# Minibinder substitutions against a Bacillales N-acetylmuramoyl-L-alanine amidase

This site on the N-acetylmuramoyl-L-alanine amidase from Bacillales posed a problem of mixed chemistry. Tyrosines and aliphatic side chains lay among acidic and basic residues, spread over helices and loops. A binder had to cover the nonpolar surface while offering partners to the polar groups it took away from water. All structures and binding effects described here were computed, and none was measured.

Target sequence: MGARVRYTSSDVDLLARLMRGEAQAEGEKGMLTVGAVVINRAVVRCSDFKNVNNINDVIYHYMNGDAMFDAILEPDFYQKSRERERRLAEQTIKGWREWPSKYSLWYFNPWGPTSQACPAMWYGQPLAGTWKNHCFYQPTSAECAEIYR

The starting design was a 73-residue minibinder that met the target with two helices and the loop between them.

Starting sequence: GEFRRAARARYRRIVRVYERNKRFLEQQVADDGNASREDQAAYATLFREAKGAFEQRMFHFRRDVAEELARRQ

Computed backbone of the complex, before any changes:
Amino acid sequence: MGARVRYTSSDVDLLARLMRGEAQAEGEKGMLTVGAVVINRAVVRCSDFKNVNNINDVIYHYMNGDAMFDAILEPDFYQKSRERERRLAEQTIKGWREWPSKYSLWYFNPWGPTSQACPAMWYGQPLAGTWKNHCFYQPTSAECAEIYR
Amino acid sequence: GEFRRAARARYRRIVRVYERNKRFLEQQVADDGNASREDQAAYATLFREAKGAFEQRMFHFRRDVAEELARRQ
């Protein structure tokens, strides 16, 4: 299976650092699920993601003046990527997107892992599932049918 | 007023975040006394990215301020 998006070694490094910054505490699968969301956003042309068509643009995506990923604001993001992290990033580029991230375009961390349930809807989009501290959301057909094709 | 105070606070936070991340990178370079050619290139990339993120945040901030000033006309 080839890549879901065009990419360079610089993109692998960038995605690896993002996945680490967003989900290192959720283990390797947690990092993979975040990476899958990044790639899902890069391949679709629907919802908020019509104009973010590659790894770099998804990771540095701003909406209403806010960075879409808090990780890019933190010192950890600016540490060198590690081989294990790059291997995980490449897995997502090459098609890994297992549950709960298979069709997910959004996730959030409710800051308190065990005491807070994931809401059933996130701005009108249904919960796809959870992994450790992350709640994942996939779009309705009206929002983005193409992710399901 | 309140708009001006909030804008100044946001500006200062954008600068502080960048300065913090830049200092962190500078310390990593200083601690890596035997950096390979590959590691040196990686650090150069990280510095460019930190500066690029700062420039993007500043661009969006200035746009937001300009839009708000236009609304107040």

Each candidate was made from and compared with the baseline, meaning the best design up to that point.

1. The F54Y and R57N variant looked like a worse binder than the baseline in the prediction. In the binder's second helix, Arg57 had rested against target Tyr62 and Leu73, while Phe54 had no lasting contact. The candidate could not be placed reliably on the target. Shortening residue 57 may have cost packing, but its effect could not be separated from that of the added hydroxyl at 54. Neither substitution was kept.

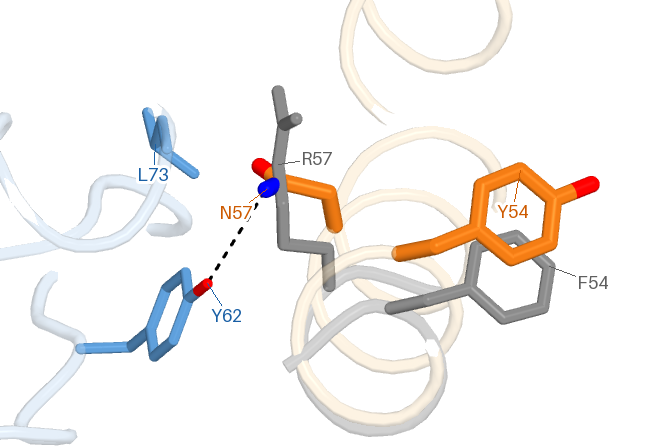
R57N and F54Y near target Tyr62 and Leu73, with old side chains in gray, new ones in orange and target residues in blue. In every panel, a dashed line is a polar contact in that particular model; the description keeps to bonds found in a majority of the models.

2. After H60V, the binder was predicted to lose affinity relative to the baseline. Binder His60, in the second helix, had lain against target Tyr62. No dependable bound structure emerged, but a short, branched valine plausibly could not meet the tyrosine as the flat imidazole had. His60 stayed.

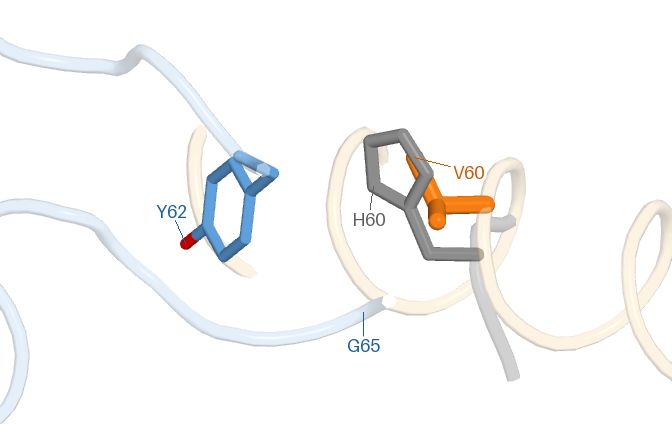
H60V beside target Tyr62 and Gly65.

3. Per the model, binding after E49V moved sharply downward from the baseline. Glu49, in the binder's second helix, had formed a salt bridge with target Arg17, although it also sat near the like charge of target Asp13. The candidate's binding mode was uncertain. Valine removed the charge altogether, so losing the bridge probably outweighed any relief from repulsion. The substitution was dropped.

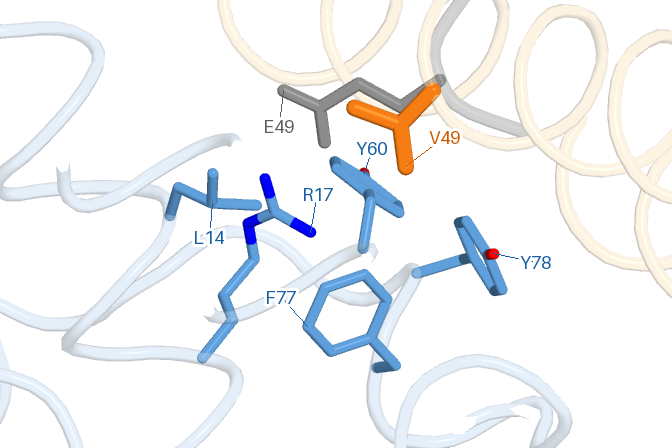
E49V overlaid on the baseline's pose, with target Leu14, Arg17, Tyr60, Phe77 and Tyr78.

4. Y43R with E49N registered as a large predicted regression from the baseline. Binder Tyr43, also in the second helix, had packed against target Lys80, and the new contacts could not be established. Arginine would have brought positive charge near that lysine, while neutral asparagine could not keep the salt bridge to target Arg17. Either could have caused the loss, and both were discarded.

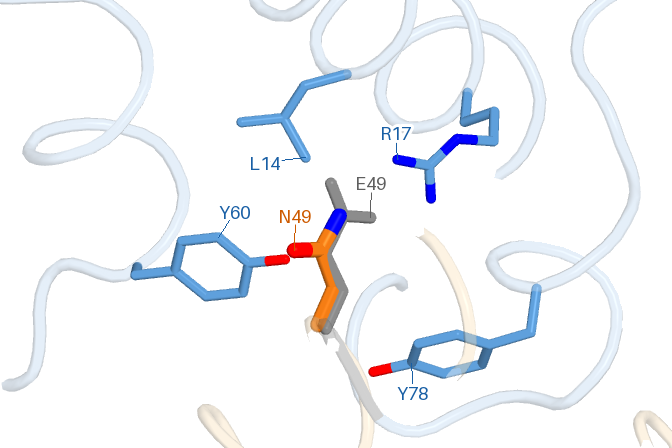
E49N superimposed on the baseline's pose, with target Leu14, Arg17, Tyr60 and Tyr78.

5. The N21V variant looked, as modelled, like a far worse binder than the baseline. From the binder's first helix, Asn21 had hydrogen-bonded to the backbone of target Leu73 and touched target Tyr78. No trustworthy complex was obtained. A valine side chain cannot hydrogen-bond, so it may have left that backbone without a partner. Asn21 was retained.

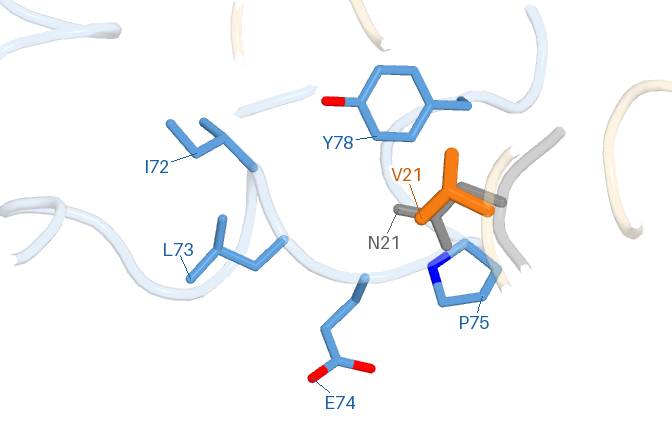
N21V among target Ile72, Leu73, Glu74, Pro75 and Tyr78.

6. After L46W, the binder was expected to show a large loss in affinity relative to the baseline. Leu46, in the binder's second helix, had nestled among target Arg17, Tyr78 and Lys80. The candidate had no well-defined placement, and the indole was probably too bulky for that space. The baseline stood.

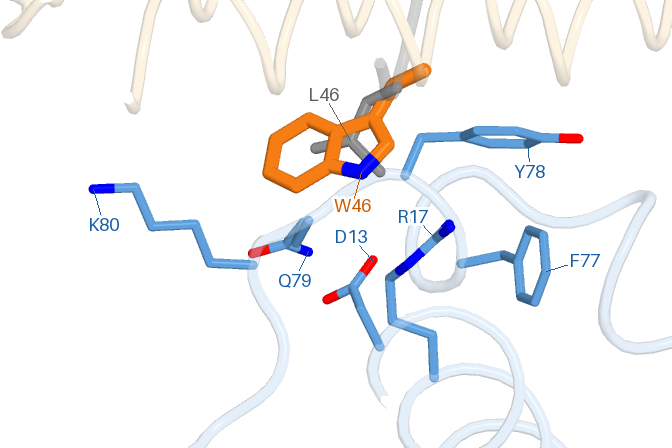
L46W with target Asp13, Arg17, Phe77, Tyr78, Gln79 and Lys80.

7. Per the model, binding after L46K fell far below the baseline. The bound arrangement was again unresolved. Lysine would have replaced the binder leucine's nonpolar packing with a positive charge between target Arg17 and Lys80. Together with the tryptophan result, this suggested a need for a medium-sized hydrophobic side chain, and Leu46 remained.

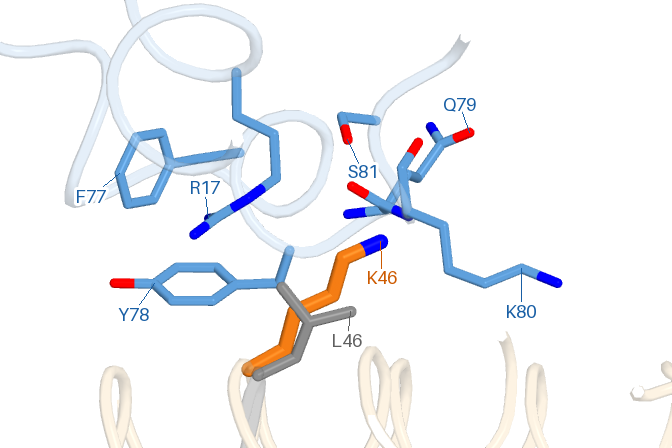
L46K overlaid on the baseline's pose, near target Arg17, Tyr78 and Lys80.

8. E49D with R57N registered as a large predicted improvement on the baseline. Binder Asp49 kept the salt bridge to target Arg17 without glutamate's close approach to target Asp13. Binder Asn57 gave up the contact with target Leu73, but still packed against target Tyr62 and now hydrogen-bonded to it. Binder Leu46 also gained contact with target Gln79. Reduced repulsion and the new hydrogen bond may both have helped, though neither substitution was tested alone and R57N had accompanied a loss in candidate 1. The pair was carried forward.

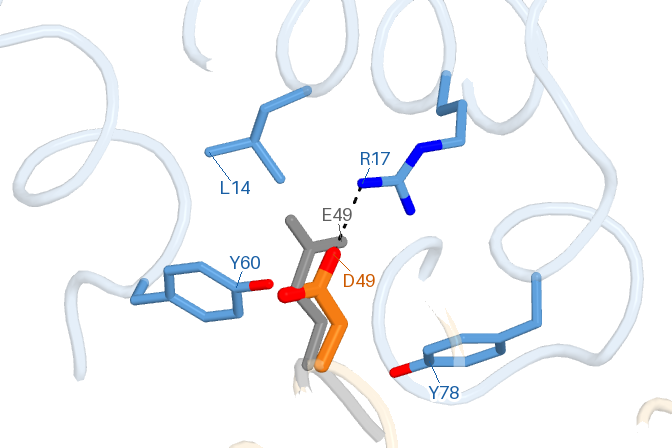
E49D with target Leu14, Arg17, Tyr60 and Tyr78.

9. The N57S and A70E variant looked like neither a better nor a worse binder than the baseline in the prediction. Binder Ser57 preserved the hydrogen bond to target Tyr62 but not the packing. Residue 70, near the end of the binder's second helix, made no persistent contact in either form. The hydrogen bond therefore seemed sufficient at 57, unless the two effects had cancelled. Neither substitution was adopted.

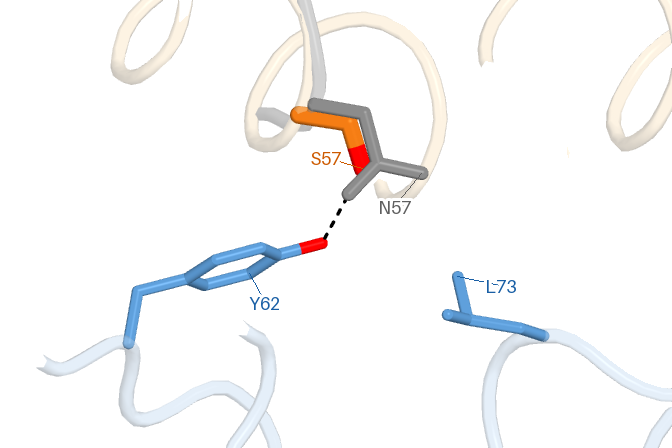
N57S beside target Tyr62 and Leu73.

10. After N21R and N57G, the binder showed a large computed loss in affinity relative to the baseline. Binder Asn21 and Asn57 had hydrogen-bonded to the target's Leu73 backbone and Tyr62, respectively, and the candidate gave no reliable structure for comparison. Arginine may have been too long to reproduce the first bond, while glycine removed the side chain behind the second and could have loosened the helix. Their shares of the loss were unknown, and both were dropped.

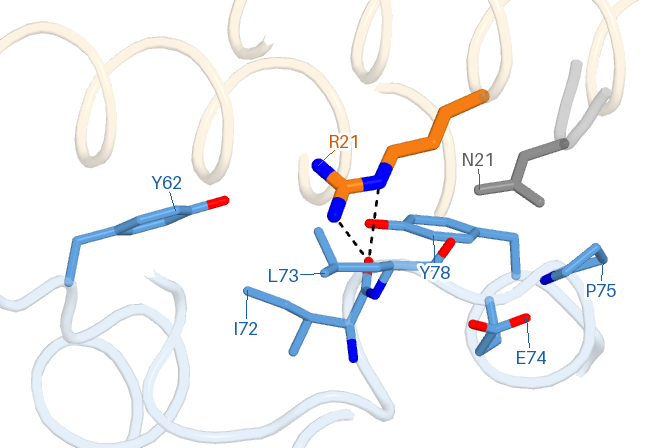
N21R with target Tyr62, Ile72, Leu73, Glu74, Pro75 and Tyr78.

11. Per the model, binding after L25Y moved steeply downward from the baseline. Leu25, in the binder's first helix, had leaned on target Tyr78. The candidate's position was uncertain, but a larger ring bearing a hydroxyl may have crowded this tyrosine, which binder Asn21, Leu46 and Ala50 also touched. The substitution was not kept.

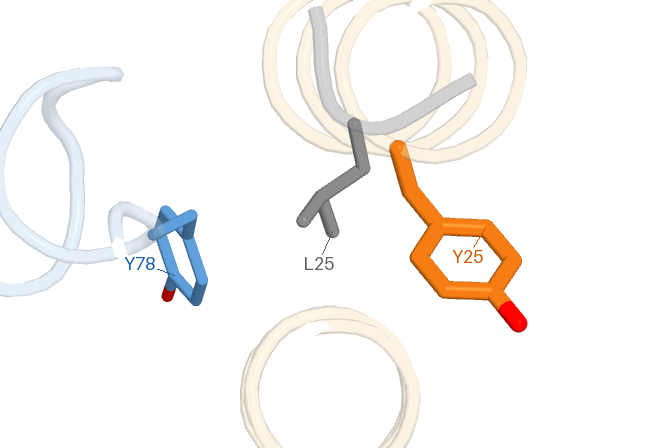
L25Y superimposed on the baseline's pose, beside target Tyr78.

12. L25I registered as a large predicted improvement on the baseline. Binder Ile25 packed against target Tyr78 as leucine had, and neighbouring binder Phe24 now reached that tyrosine too. Isoleucine has the same volume as leucine but branches closer to the backbone, so the gain probably came from a better match of shapes. Ile25 entered the baseline.

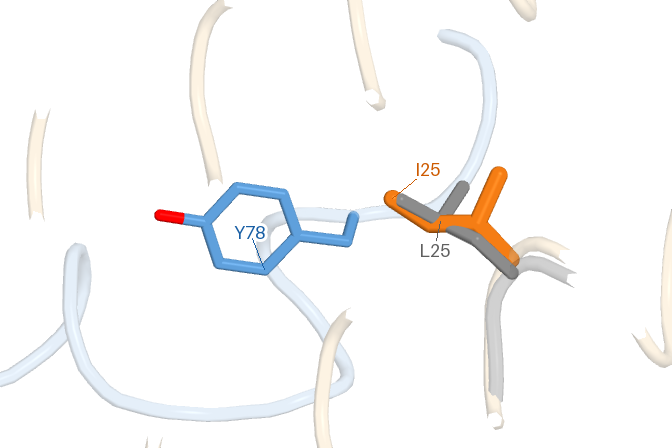
L25I beside target Tyr78.

13. The D39S variant looked, as modelled, about as good a binder as the baseline. Early in the binder's second helix, Asp39 had packed against target Lys80 and formed a salt bridge with it. Ser39 made a hydrogen bond instead, and binder Gln28 lost its packing against target Gln79. The lysine may have tolerated a neutral partner because binder Asp32, in the loop, offered another negative charge. Asp39 stayed.

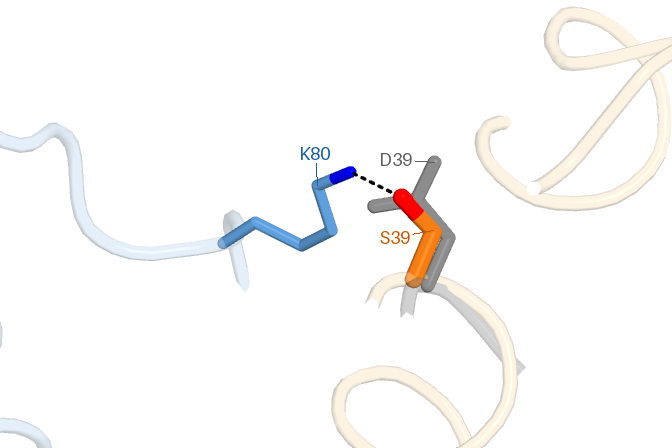
D39S beside target Lys80.

14. After A53V, the binder was predicted to gain affinity over the baseline. Ala53, midway along the binder's second helix, had only grazed target Tyr62, Ile72 and Tyr78. Valine settled against target Tyr60 and Ile72, its extra methyl groups apparently filling nonpolar space that alanine had left open. Val53 was carried forward.

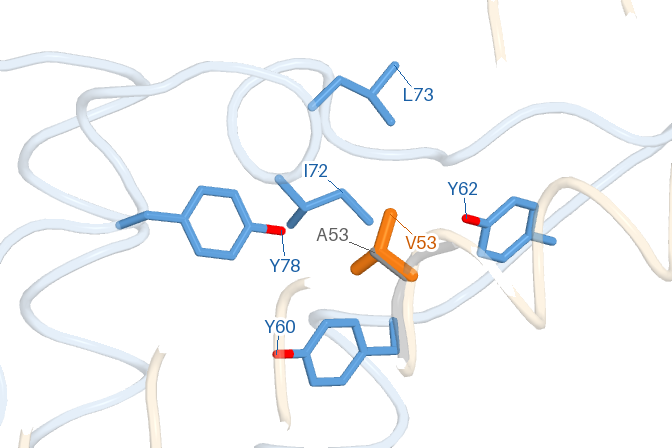
A53V among target Tyr60, Tyr62, Ile72, Leu73 and Tyr78.

15. Per the model, binding after A50Q moved neither appreciably up nor down from the baseline. Residue 50, in the binder's second helix, touched target Tyr78 as either alanine or glutamine, while binder Asp39 lost its packing against target Lys80. The longer side chain seemed to fit without finding a new partner. Ala50 was retained.

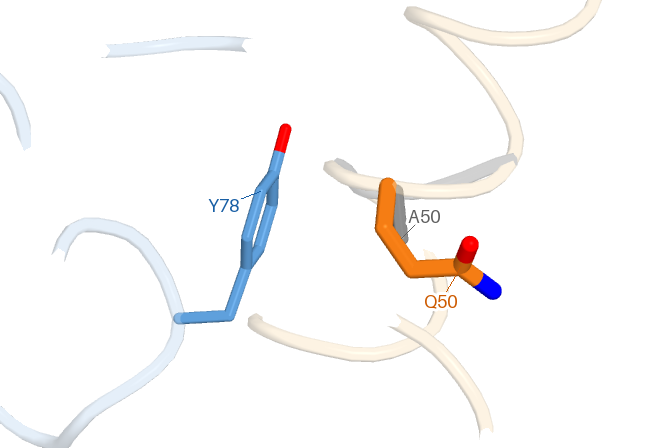
A50Q beside target Tyr78.

16. Q56F registered as essentially no predicted change from the baseline. Gln56, in the binder's second helix, had lain against target Tyr62, and phenylalanine reached target Tyr60 as well. The contacts did not explain why the added packing brought no gain. Gln56 remained.

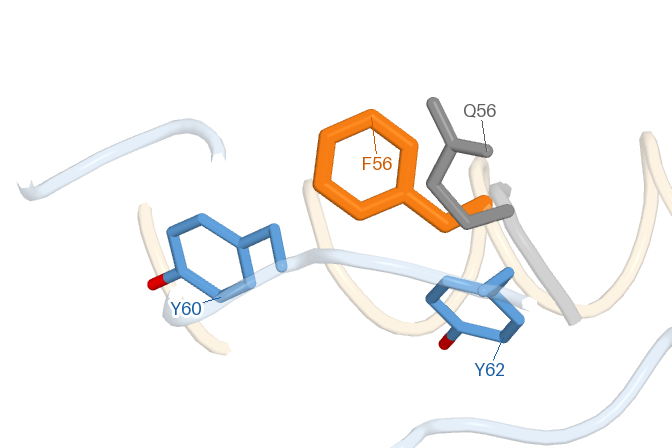
Q56F with target Tyr60 and Tyr62.

The best design overall was candidate 14, which carried L25I, E49D, A53V and R57N. It was predicted to bind far better than the starting design, and its interface was modelled with confidence.

Final sequence: GEFRRAARARYRRIVRVYERNKRFIEQQVADDGNASREDQAAYATLFRDAKGVFEQNMFHFRRDVAEELARRQ

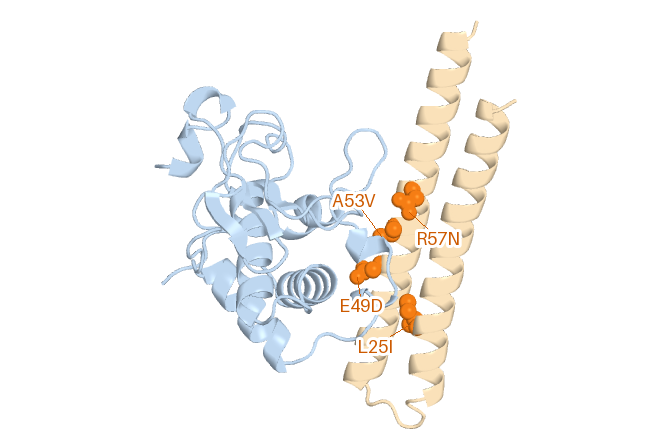
The whole final complex, with the target in pale blue, the binder in pale orange and the side chains that differ from the start as orange spheres.

On the nonpolar surface, the predictions favored closely fitted aliphatic side chains: binder Ile25 and Leu46 against target Tyr78, supported by binder Phe24, and binder Val53 against target Tyr60 and Ile72. On the polar surface, they favored binder Asn21 for the target's Leu73 backbone and binder His60 beside target Tyr62. They also favored the combination of a short acid at binder position 49, reaching target Arg17 while clearing target Asp13, with a small hydrogen-bonding residue at binder position 57. Binder Arg20 and Asp32 paired with target Glu74 and Lys80, respectively, but were never varied.

The predictions disfavored large aromatics at binder positions 25 and 46, positive charge near target Arg17 and Lys80, removal of the acid at binder position 49, and valine in place of binder Asn21 or His60. Binder positions 39, 50 and 56 tolerated the alternatives tried, without predicted benefit.